# Editing an antibody against the acyl carrier protein MbtL

The site addressed here on MbtL, an acyl carrier protein from Mycobacteriales, mixes many acidic side chains with exposed hydrophobic ones. A binder has to cover the greasy patches while accommodating the neighbouring carboxylates, which are costly to pull away from water. All structures and effects on binding described here come from computational prediction, not from measurement.

Target sequence: MSTEVAEKLEKILRGELAVSANEITRDKLLIDDLGLDSVGFALGLVLIEEQFGVTLTEDQLLVCDSFGDLVDIVSAGQATASSEATSALAE

Starting antibody Fv: VH: EVQLVESGGGLVKPGGSLRLSCAASGFTFKYDNMHWVRQAPGKGLEWVSSINALGSRYYYADSVKGRFTISRDNSGNSLFLQMNSLRVEDTAVYYCARTRPTEDPGGGLVLIMNWGQGTLVTVSS VL: QSVLTQTPSASGTPGQRVTISCSGSRSNIGGRRAYWFQQFPGAAPQLLIYRNNNRASGVPARFSGSKSDTSASLAISGLRSEDEAHYYCAARDSSTNQYVFGGGTKVTVL

Here is the predicted structure of the unmutated complex.
Amino acid sequence: MSTEVAEKLEKILRGELAVSANEITRDKLLIDDLGLDSVGFALGLVLIEEQFGVTLTEDQLLVCDSFGDLVDIVSAGQATASSEATSALAE
Amino acid sequence: EVQLVESGGGLVKPGGSLRLSCAASGFTFKYDNMHWVRQAPGKGLEWVSSINALGSRYYYADSVKGRFTISRDNSGNSLFLQMNSLRVEDTAVYYCARTRPTEDPGGGLVLIMNWGQGTLVTVSS
Amino acid sequence: QSVLTQTPSASGTPGQRVTISCSGSRSNIGGRRAYWFQQFPGAAPQLLIYRNNNRASGVPARFSGSKSDTSASLAISGLRSEDEAHYYCAARDSSTNQYVFGGGTKVTVL
Repeated sequence: MSTEVAEKLEKILRGELAVSANEITRDKLLIDDLGLDSVGFALGLVLIEEQFGVTLTEDQLLVCDSFGDLVDIVSAGQATASSEATSALAE
Repeated sequence: EVQLVESGGGLVKPGGSLRLSCAASGFTFKYDNMHWVRQAPGKGLEWVSSINALGSRYYYADSVKGRFTISRDNSGNSLFLQMNSLRVEDTAVYYCARTRPTEDPGGGLVLIMNWGQGTLVTVSS
Repeated sequence: QSVLTQTPSASGTPGQRVTISCSGSRSNIGGRRAYWFQQFPGAAPQLLIYRNNNRASGVPARFSGSKSDTSASLAISGLRSEDEAHYYCAARDSSTNQYVFGGGTKVTVL
């Protein structure tokens, strides 16, 4: 789960957000190491919603310091969505 | 007005424990990364620990790993540092600091940072 | 013991330019961003420069930062008596993902 999320997020960063870092590890800083700016965060919000079905606010994305923080918040959002769908079916 | 107010410092013997608190007001605490930075008397700044806004990731200086624990209570707007097995070299003023990337009205990213006034920890026989 | 190397002092007369250097490594200044803090006697530090060359809010334009290779520099143009303070560089070190500081430079205005 987290490995698959990390791989998809790396593709988004390298592709649509044009990040050119040699390695994108969990400890890489989104702003300082990977060079994201306000446009990058805004576009990232849209792409995460499209590719993971997870709705994040700008505030939630901006609290992410590292790539690992981003992986974790997206993974948590997927788990919550799955749990909510399961509960709705049980009614 | 942004305020960060540290408390819990004092005199303690080597091997003792203290718990530092930092009360935050004037900003939305849950969106900020938080830090403890210390300064021994007459010495420079030393980063001690950091915790992200969610409280899900935290870091420690090698000099305090295994002895200090950072935590936060976002509903109570508070940051904490539990200090165990204190040593004489832990004597310092301990500062609470916050950082937040935010958008400038012109569309750029800026870094907001504020410091408290510090609380003194003295470790002495 | 500081991870980043700064000389302990620098001085100048009013109006002069003072430059403070901060020497690091590829794992900190070289691969990451440099930060500068100003600390007046008896006060908490304050952010001066972030991400190499950006001035914090309210910082006069006579303060400027730069980075080259594994070193960072802070320049104070038009030195004033109120610039007398300690100046610290910092960066996040990639090996530990922790902040590291220089030992500080005391700027004296003659």

Binder residues carry H: for the heavy chain or L: for the light chain, and target residues have no prefix. Numbering is sequential along each chain. Each candidate is built from, and compared with, the best design so far, called the baseline.

1. If you put phenylalanine in place of H:Leu109, predicted binding stays about the same. This leucine in CDR-H3, the third binding loop of the heavy chain, rests against Ile31, Asp37, Ser38 and Phe41. The ring keeps those partners and reaches Leu62, while H:Gly107 gains a backbone-to-backbone hydrogen bond with Ser38. The patch seems to accept either hydrophobic side chain, and the baseline keeps leucine.

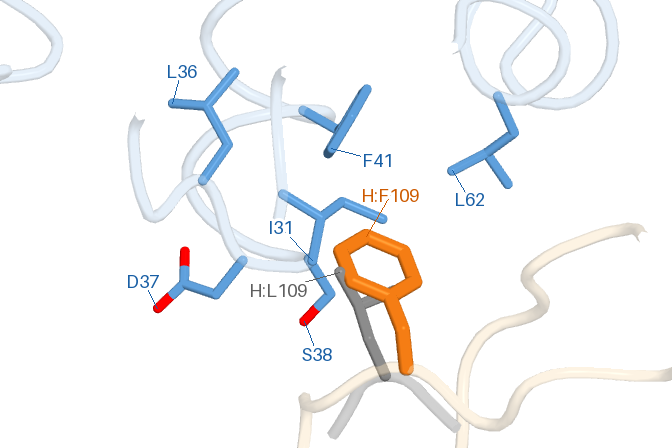
Phenylalanine (orange) in place of H:Leu109 (gray), with target residues including Ile31, Ser38, Phe41 and Leu62 in blue. The close-ups each come from a single predicted structure, whose polar contacts are dashed; the text counts only contacts that most of the models share.

2. Scoring of serine in place of H:Lys30, together with leucine in place of L:Asn97, puts predicted binding below the baseline. The CDR-H1 lysine has no stable target contact, whereas the CDR-L3 asparagine lies against Asp27. Leucine may be a poor neighbour for that carboxylate, but the candidate cannot be placed reliably on the target, and the edits are not separated. Neither is kept.

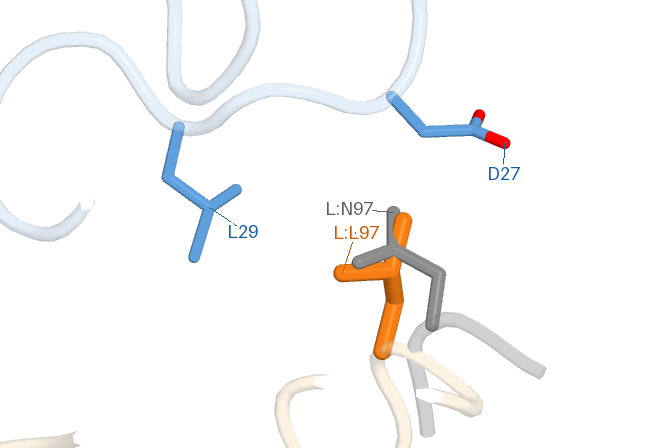
Leucine in place of L:Asn97, with target Asp27 and Leu29.

3. Per the model, serine in place of H:Thr102 plus glycine in place of L:Asn97 probably lowers affinity. The CDR-H3 threonine has no lasting partner on the target. Glycine removes the side chain that meets Asp27 and may loosen CDR-L3, although no dependable complex is available to confirm this. Both edits are dropped.

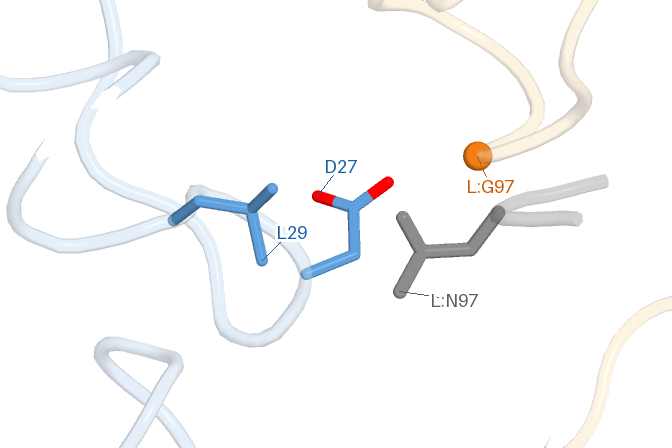
Glycine in place of L:Asn97, with target Asp27 and Leu29.

4. With aspartate in place of H:Arg57 and tyrosine in place of H:Gly108, the binder is predicted to hold the target less tightly. The CDR-H2 arginine forms salt bridges with Asp27 and Asp69, despite the nearby positive charge of Arg26, and the CDR-H3 glycine grazes Ser38. Charge reversal could repel the aspartates, and tyrosine could crowd its loop. The new binding geometry is uncertain, so either edit may be responsible, and the baseline stands.

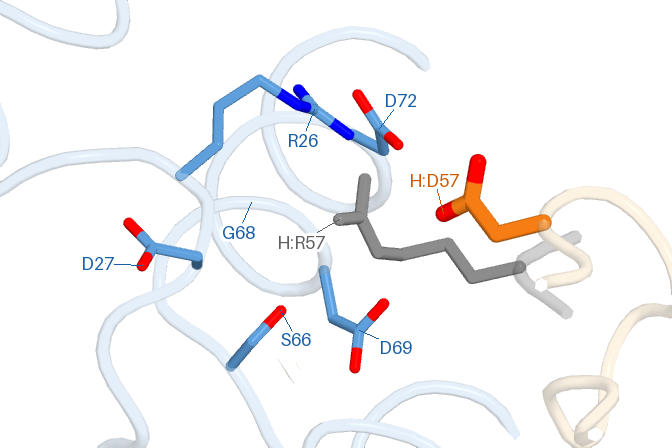
Aspartate in place of H:Arg57, with target residues including Arg26, Asp27 and Asp69.

5. Scoring serine in place of L:Asn97 suggests poorer binding in the model. No trustworthy arrangement emerges, but this lone edit shows that the position matters. Since even a small polar substitute falls short, the length and amide group of asparagine may be what suits the surface at Asp27. Asparagine stays.

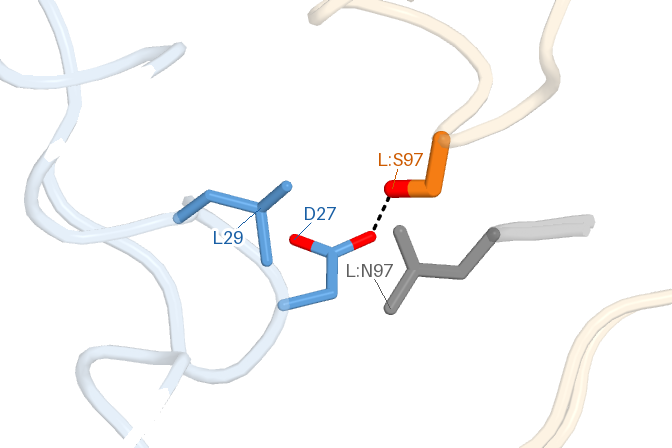
Serine in place of L:Asn97, with target Asp27 and Leu29.

6. If you put tryptophan in place of H:Tyr31, computed binding hardly moves. The CDR-H1 tyrosine lies on Asp59 and Val63. Tryptophan keeps Val63 but trades Asp59 for Gln60, and H:Arg57 loses its packing against Asp69. The larger ring appears to shift contacts without a net benefit, so it is not adopted.

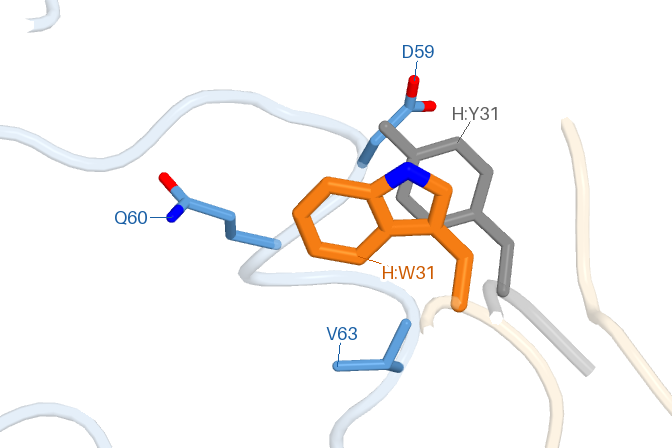
Tryptophan in place of H:Tyr31, with target Asp59, Gln60 and Val63.

7. Scoring of methionine in place of H:Glu103 puts predicted binding above the baseline. The CDR-H3 glutamate touches Ser38 but sits close to Glu58, another negative charge. Methionine keeps Ser38 and settles against Glu58 and Leu62, while H:Pro101 eases away from Ile31. In this version of the loop, a neutral, flexible side chain plausibly relieves repulsion and adds packing. This candidate becomes the baseline.

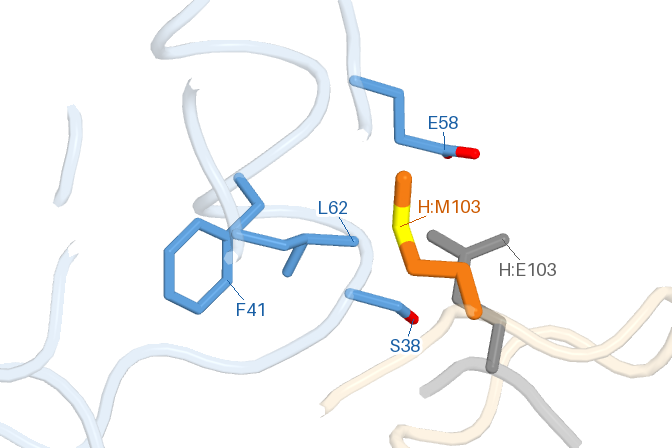
Methionine in place of H:Glu103, with target Ser38, Phe41, Glu58 and Leu62.

8. Per the model, tyrosine in place of H:Arg57 probably lowers affinity a great deal. In the baseline, arginine makes a salt bridge with Asp69 and a hydrogen bond to Ser66. Tyrosine cannot supply that charge pairing, and the candidate finds no convincing position on the target. Arginine's polar contacts seem to outweigh any cost of sitting near Arg26, and it is retained.

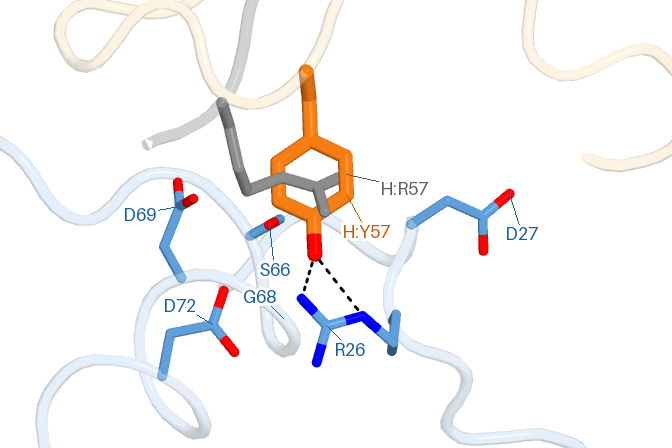
Tyrosine in place of H:Arg57, with target residues including Arg26, Ser66 and Asp69.

9. With glycine in place of H:Leu54 and phenylalanine in place of H:Pro101, the modelled binder appears to bind far less tightly. The CDR-H2 leucine covers Ile73, and the CDR-H3 proline only brushes Ile31 and Leu62. Glycine gives up a hydrophobic side chain, while phenylalanine may be too large for its space. Without a reliable structure, these remain guesses, and both edits are discarded.

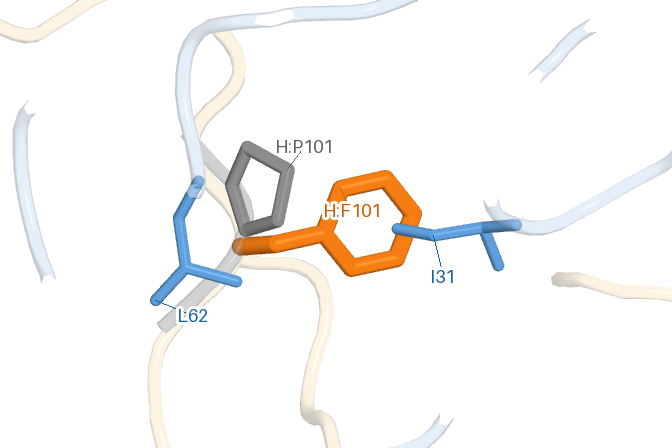
Phenylalanine in place of H:Pro101, with target Ile31 and Leu62.

10. Scoring asparagine in place of H:Asp32 along with threonine in place of H:Pro101 suggests much better predicted binding. The contacts do not explain it. The CDR-H1 aspartate skims Val63, the asparagine has no consistent partner, and threonine touches Ile31 and Leu62 as lightly as proline does. Packing is even lost between H:Arg57 and Asp69 and between L:Arg51 and Ile31. Removing a negative charge near an acidic surface may help, as may freeing the backbone from proline, but neither edit can be credited alone. Both enter the baseline.

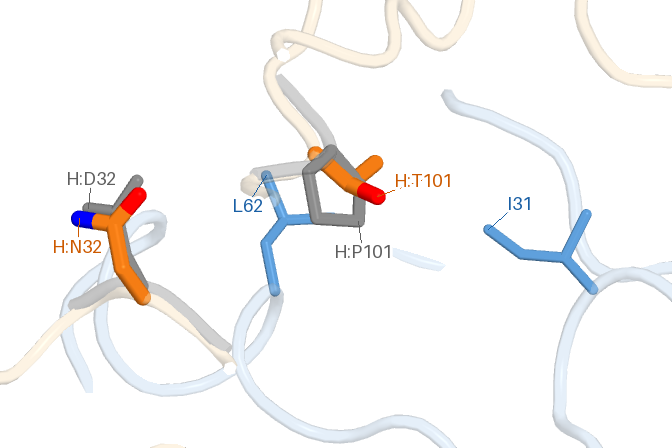
Threonine in place of H:Pro101 and asparagine in place of H:Asp32, with target Ile31 and Leu62.

11. If you put tyrosine in place of L:Arg92, predicted binding goes down sharply. This CDR-L3 arginine leans on Leu29 and forms a salt bridge with Asp65, whereas tyrosine makes no persistent contact. H:Asn33 gains a hydrogen bond to Asp65, but Asp27 loses its salt bridge with H:Arg57 and its backbone hydrogen bond with L:Asn97. The arginine seems to steady its neighbours' contacts as well as its own, and it stays.

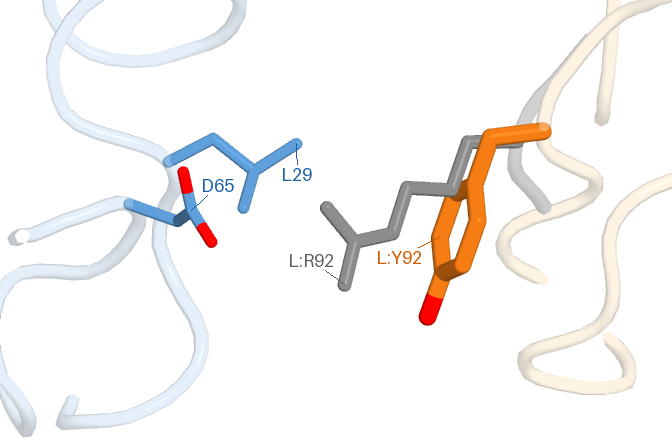
Tyrosine in place of L:Arg92, with target Leu29 and Asp65.

12. Scoring of glutamate in place of H:Met103, a return to the starting residue, leaves predicted binding about level with the baseline. Methionine now touches Ser38, Phe41, Glu58 and Leu62, while glutamate packs only against Ser38 and again approaches the charge of Glu58. Elsewhere, L:Asn97 loses its hydrogen bond to Asp27, but H:Tyr31 meets Gln60, H:Asn52 packs against Asp69, and H:Asn33 bonds to the Val63 backbone. These gains may compensate, so methionine's earlier advantage seems to depend on the surrounding sequence. The baseline keeps methionine.

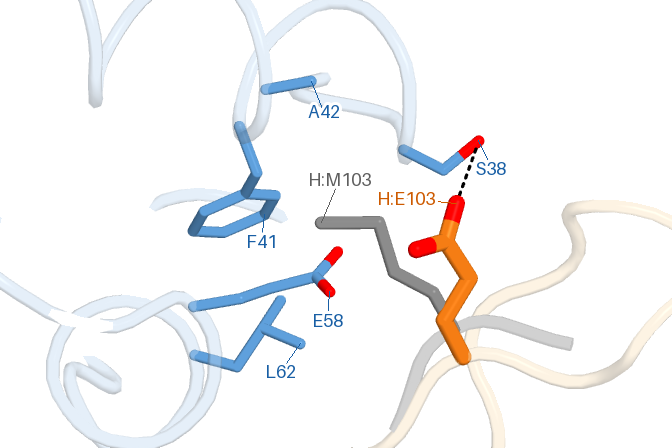
Glutamate in place of H:Met103, with target residues including Ser38, Phe41, Glu58 and Leu62.

13. Per the model, glycine in place of H:Ser56 probably does little to affinity. The CDR-H2 serine only just reaches Asp72, and glycine has no regular contact. Such a faint touch apparently contributes little, and the baseline is unchanged.

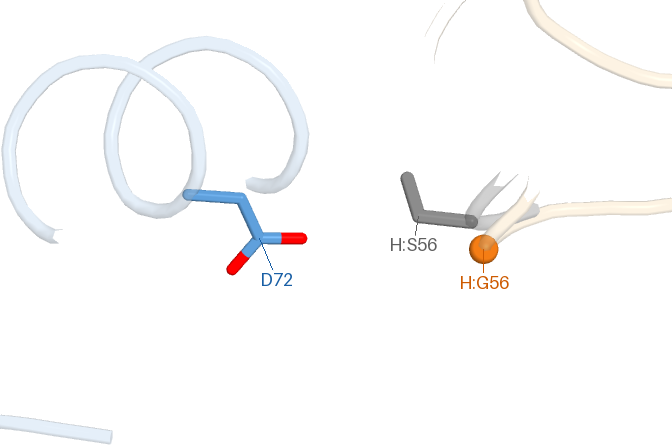
Glycine in place of H:Ser56, with target Asp72.

14. With phenylalanine in place of H:Tyr31, the binder is expected to bind about as tightly. Both rings rest on Asp59 and Val63, which suggests that the hydroxyl is dispensable. As with tryptophan, the swap is tolerated but not carried forward.

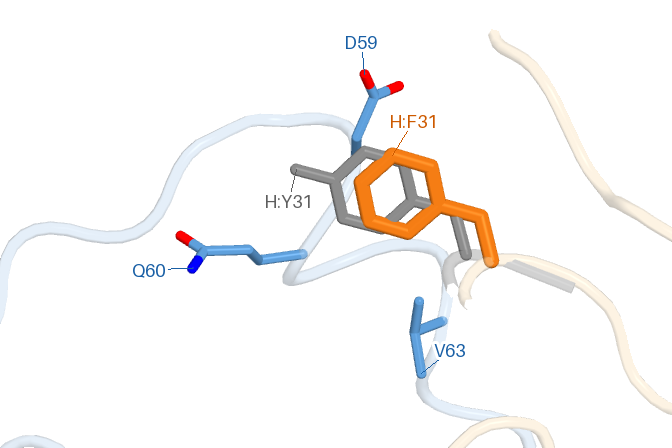
Phenylalanine in place of H:Tyr31, with target Asp59, Gln60 and Val63.

15. Scoring leucine in place of H:Ala53 together with threonine in place of H:Ser56 suggests better computed binding. In CDR-H2, leucine extends alanine's contact with Val63 to Ile73, and threonine turns a glancing contact with Asp72 into a hydrogen bond. H:Asn33 gains hydrogen bonds to Asp65 and the Val63 backbone, while H:Tyr31 exchanges Val63 for Gln60. Fuller hydrophobic coverage and better polar pairing could each contribute. The pair joins the baseline.

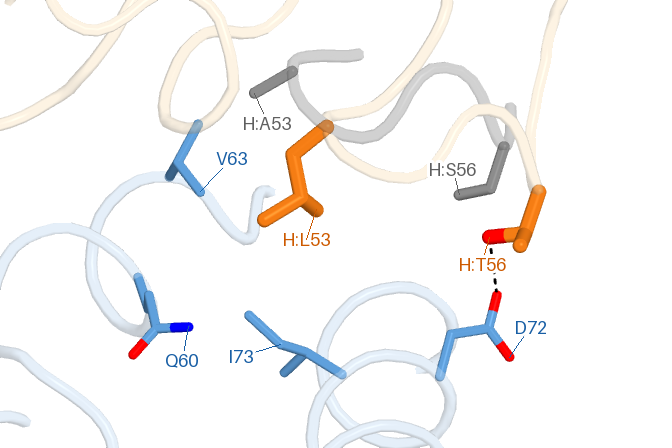
Leucine in place of H:Ala53 and threonine in place of H:Ser56, with target Gln60, Val63, Asp72 and Ile73.

16. If you put valine in place of H:Thr101 and isoleucine in place of L:Arg92, predicted binding falls steeply. Valine adds Ile31 to threonine's contact with Leu62. Isoleucine preserves the packing against Leu29 but forfeits the salt bridge with Asp65. H:Arg57 also loses its Asp27 salt bridge and its packing against Arg26, and H:Asn52 no longer packs against Asp69. The resemblance to candidate 11 points to the missing arginine, although valine's effect is not isolated. Neither edit is kept.

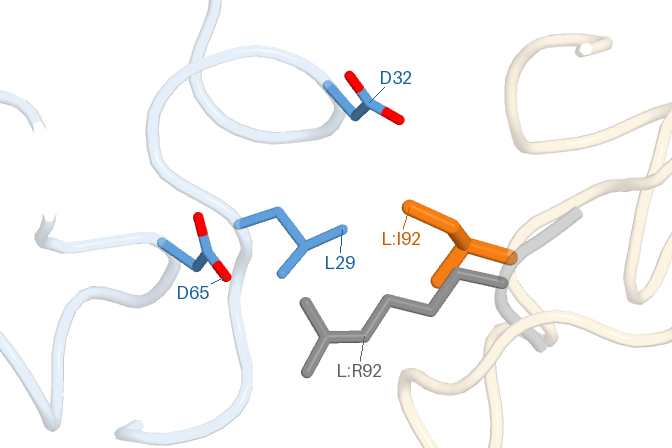
Isoleucine in place of L:Arg92, with target Leu29, Asp32 and Asp65.

The best design overall is candidate 15, which carries H:Asn32, H:Leu53, H:Thr56, H:Thr101 and H:Met103. It is predicted to bind far better than the starting antibody, and its interface is modelled with confidence.

Final sequence: VH: EVQLVESGGGLVKPGGSLRLSCAASGFTFKYNNMHWVRQAPGKGLEWVSSINLLGTRYYYADSVKGRFTISRDNSGNSLFLQMNSLRVEDTAVYYCARTRTTMDPGGGLVLIMNWGQGTLVTVSS VL: QSVLTQTPSASGTPGQRVTISCSGSRSNIGGRRAYWFQQFPGAAPQLLIYRNNNRASGVPARFSGSKSDTSASLAISGLRSEDEAHYYCAARDSSTNQYVFGGGTKVTVL

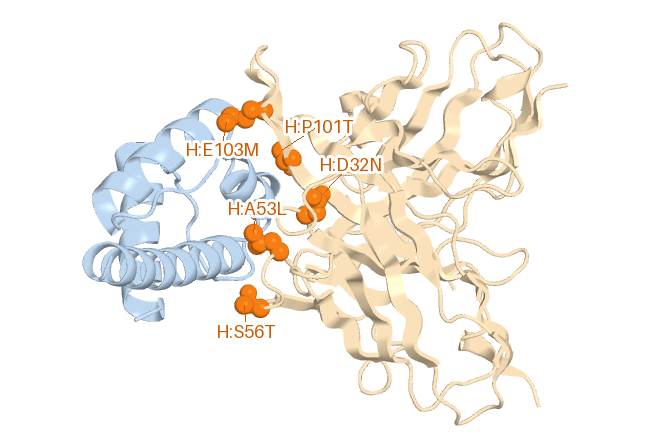
The final complex, with the target in pale blue, the binder in pale orange and the side chains that differ from the start as orange spheres.

Against this target, the predictions favor arginines facing the aspartates. The strongest evidence is for H:Arg57 at Asp27 and Asp69 and for L:Arg92 at Asp65. H:Arg100, L:Arg32 and L:Arg33 pair with Asp59, Asp33 and Asp32 respectively, though no candidate tests them. Neutral polar side chains complete the network, with L:Asn97 at the Asp27 backbone, H:Asn33 at Asp65, H:Asn52 at Asp69 and H:Thr56 at Asp72.

Between the charges, the predictions favor hydrophobic cover: H:Leu53 and H:Leu54 over the patch formed by Val63 and Ile73, and leucine or phenylalanine at H:109 over Ile31 and Phe41. Any of the tested aromatic rings serves at H:31. H:Asn32 and H:Thr101 are favored as a pair, and once they are present, methionine and glutamate fare similarly at H:103. The edits to avoid are those that remove H:Arg57 or L:Arg92, those that replace L:Asn97, and the combination of glycine at H:54 with a bulky ring at H:101.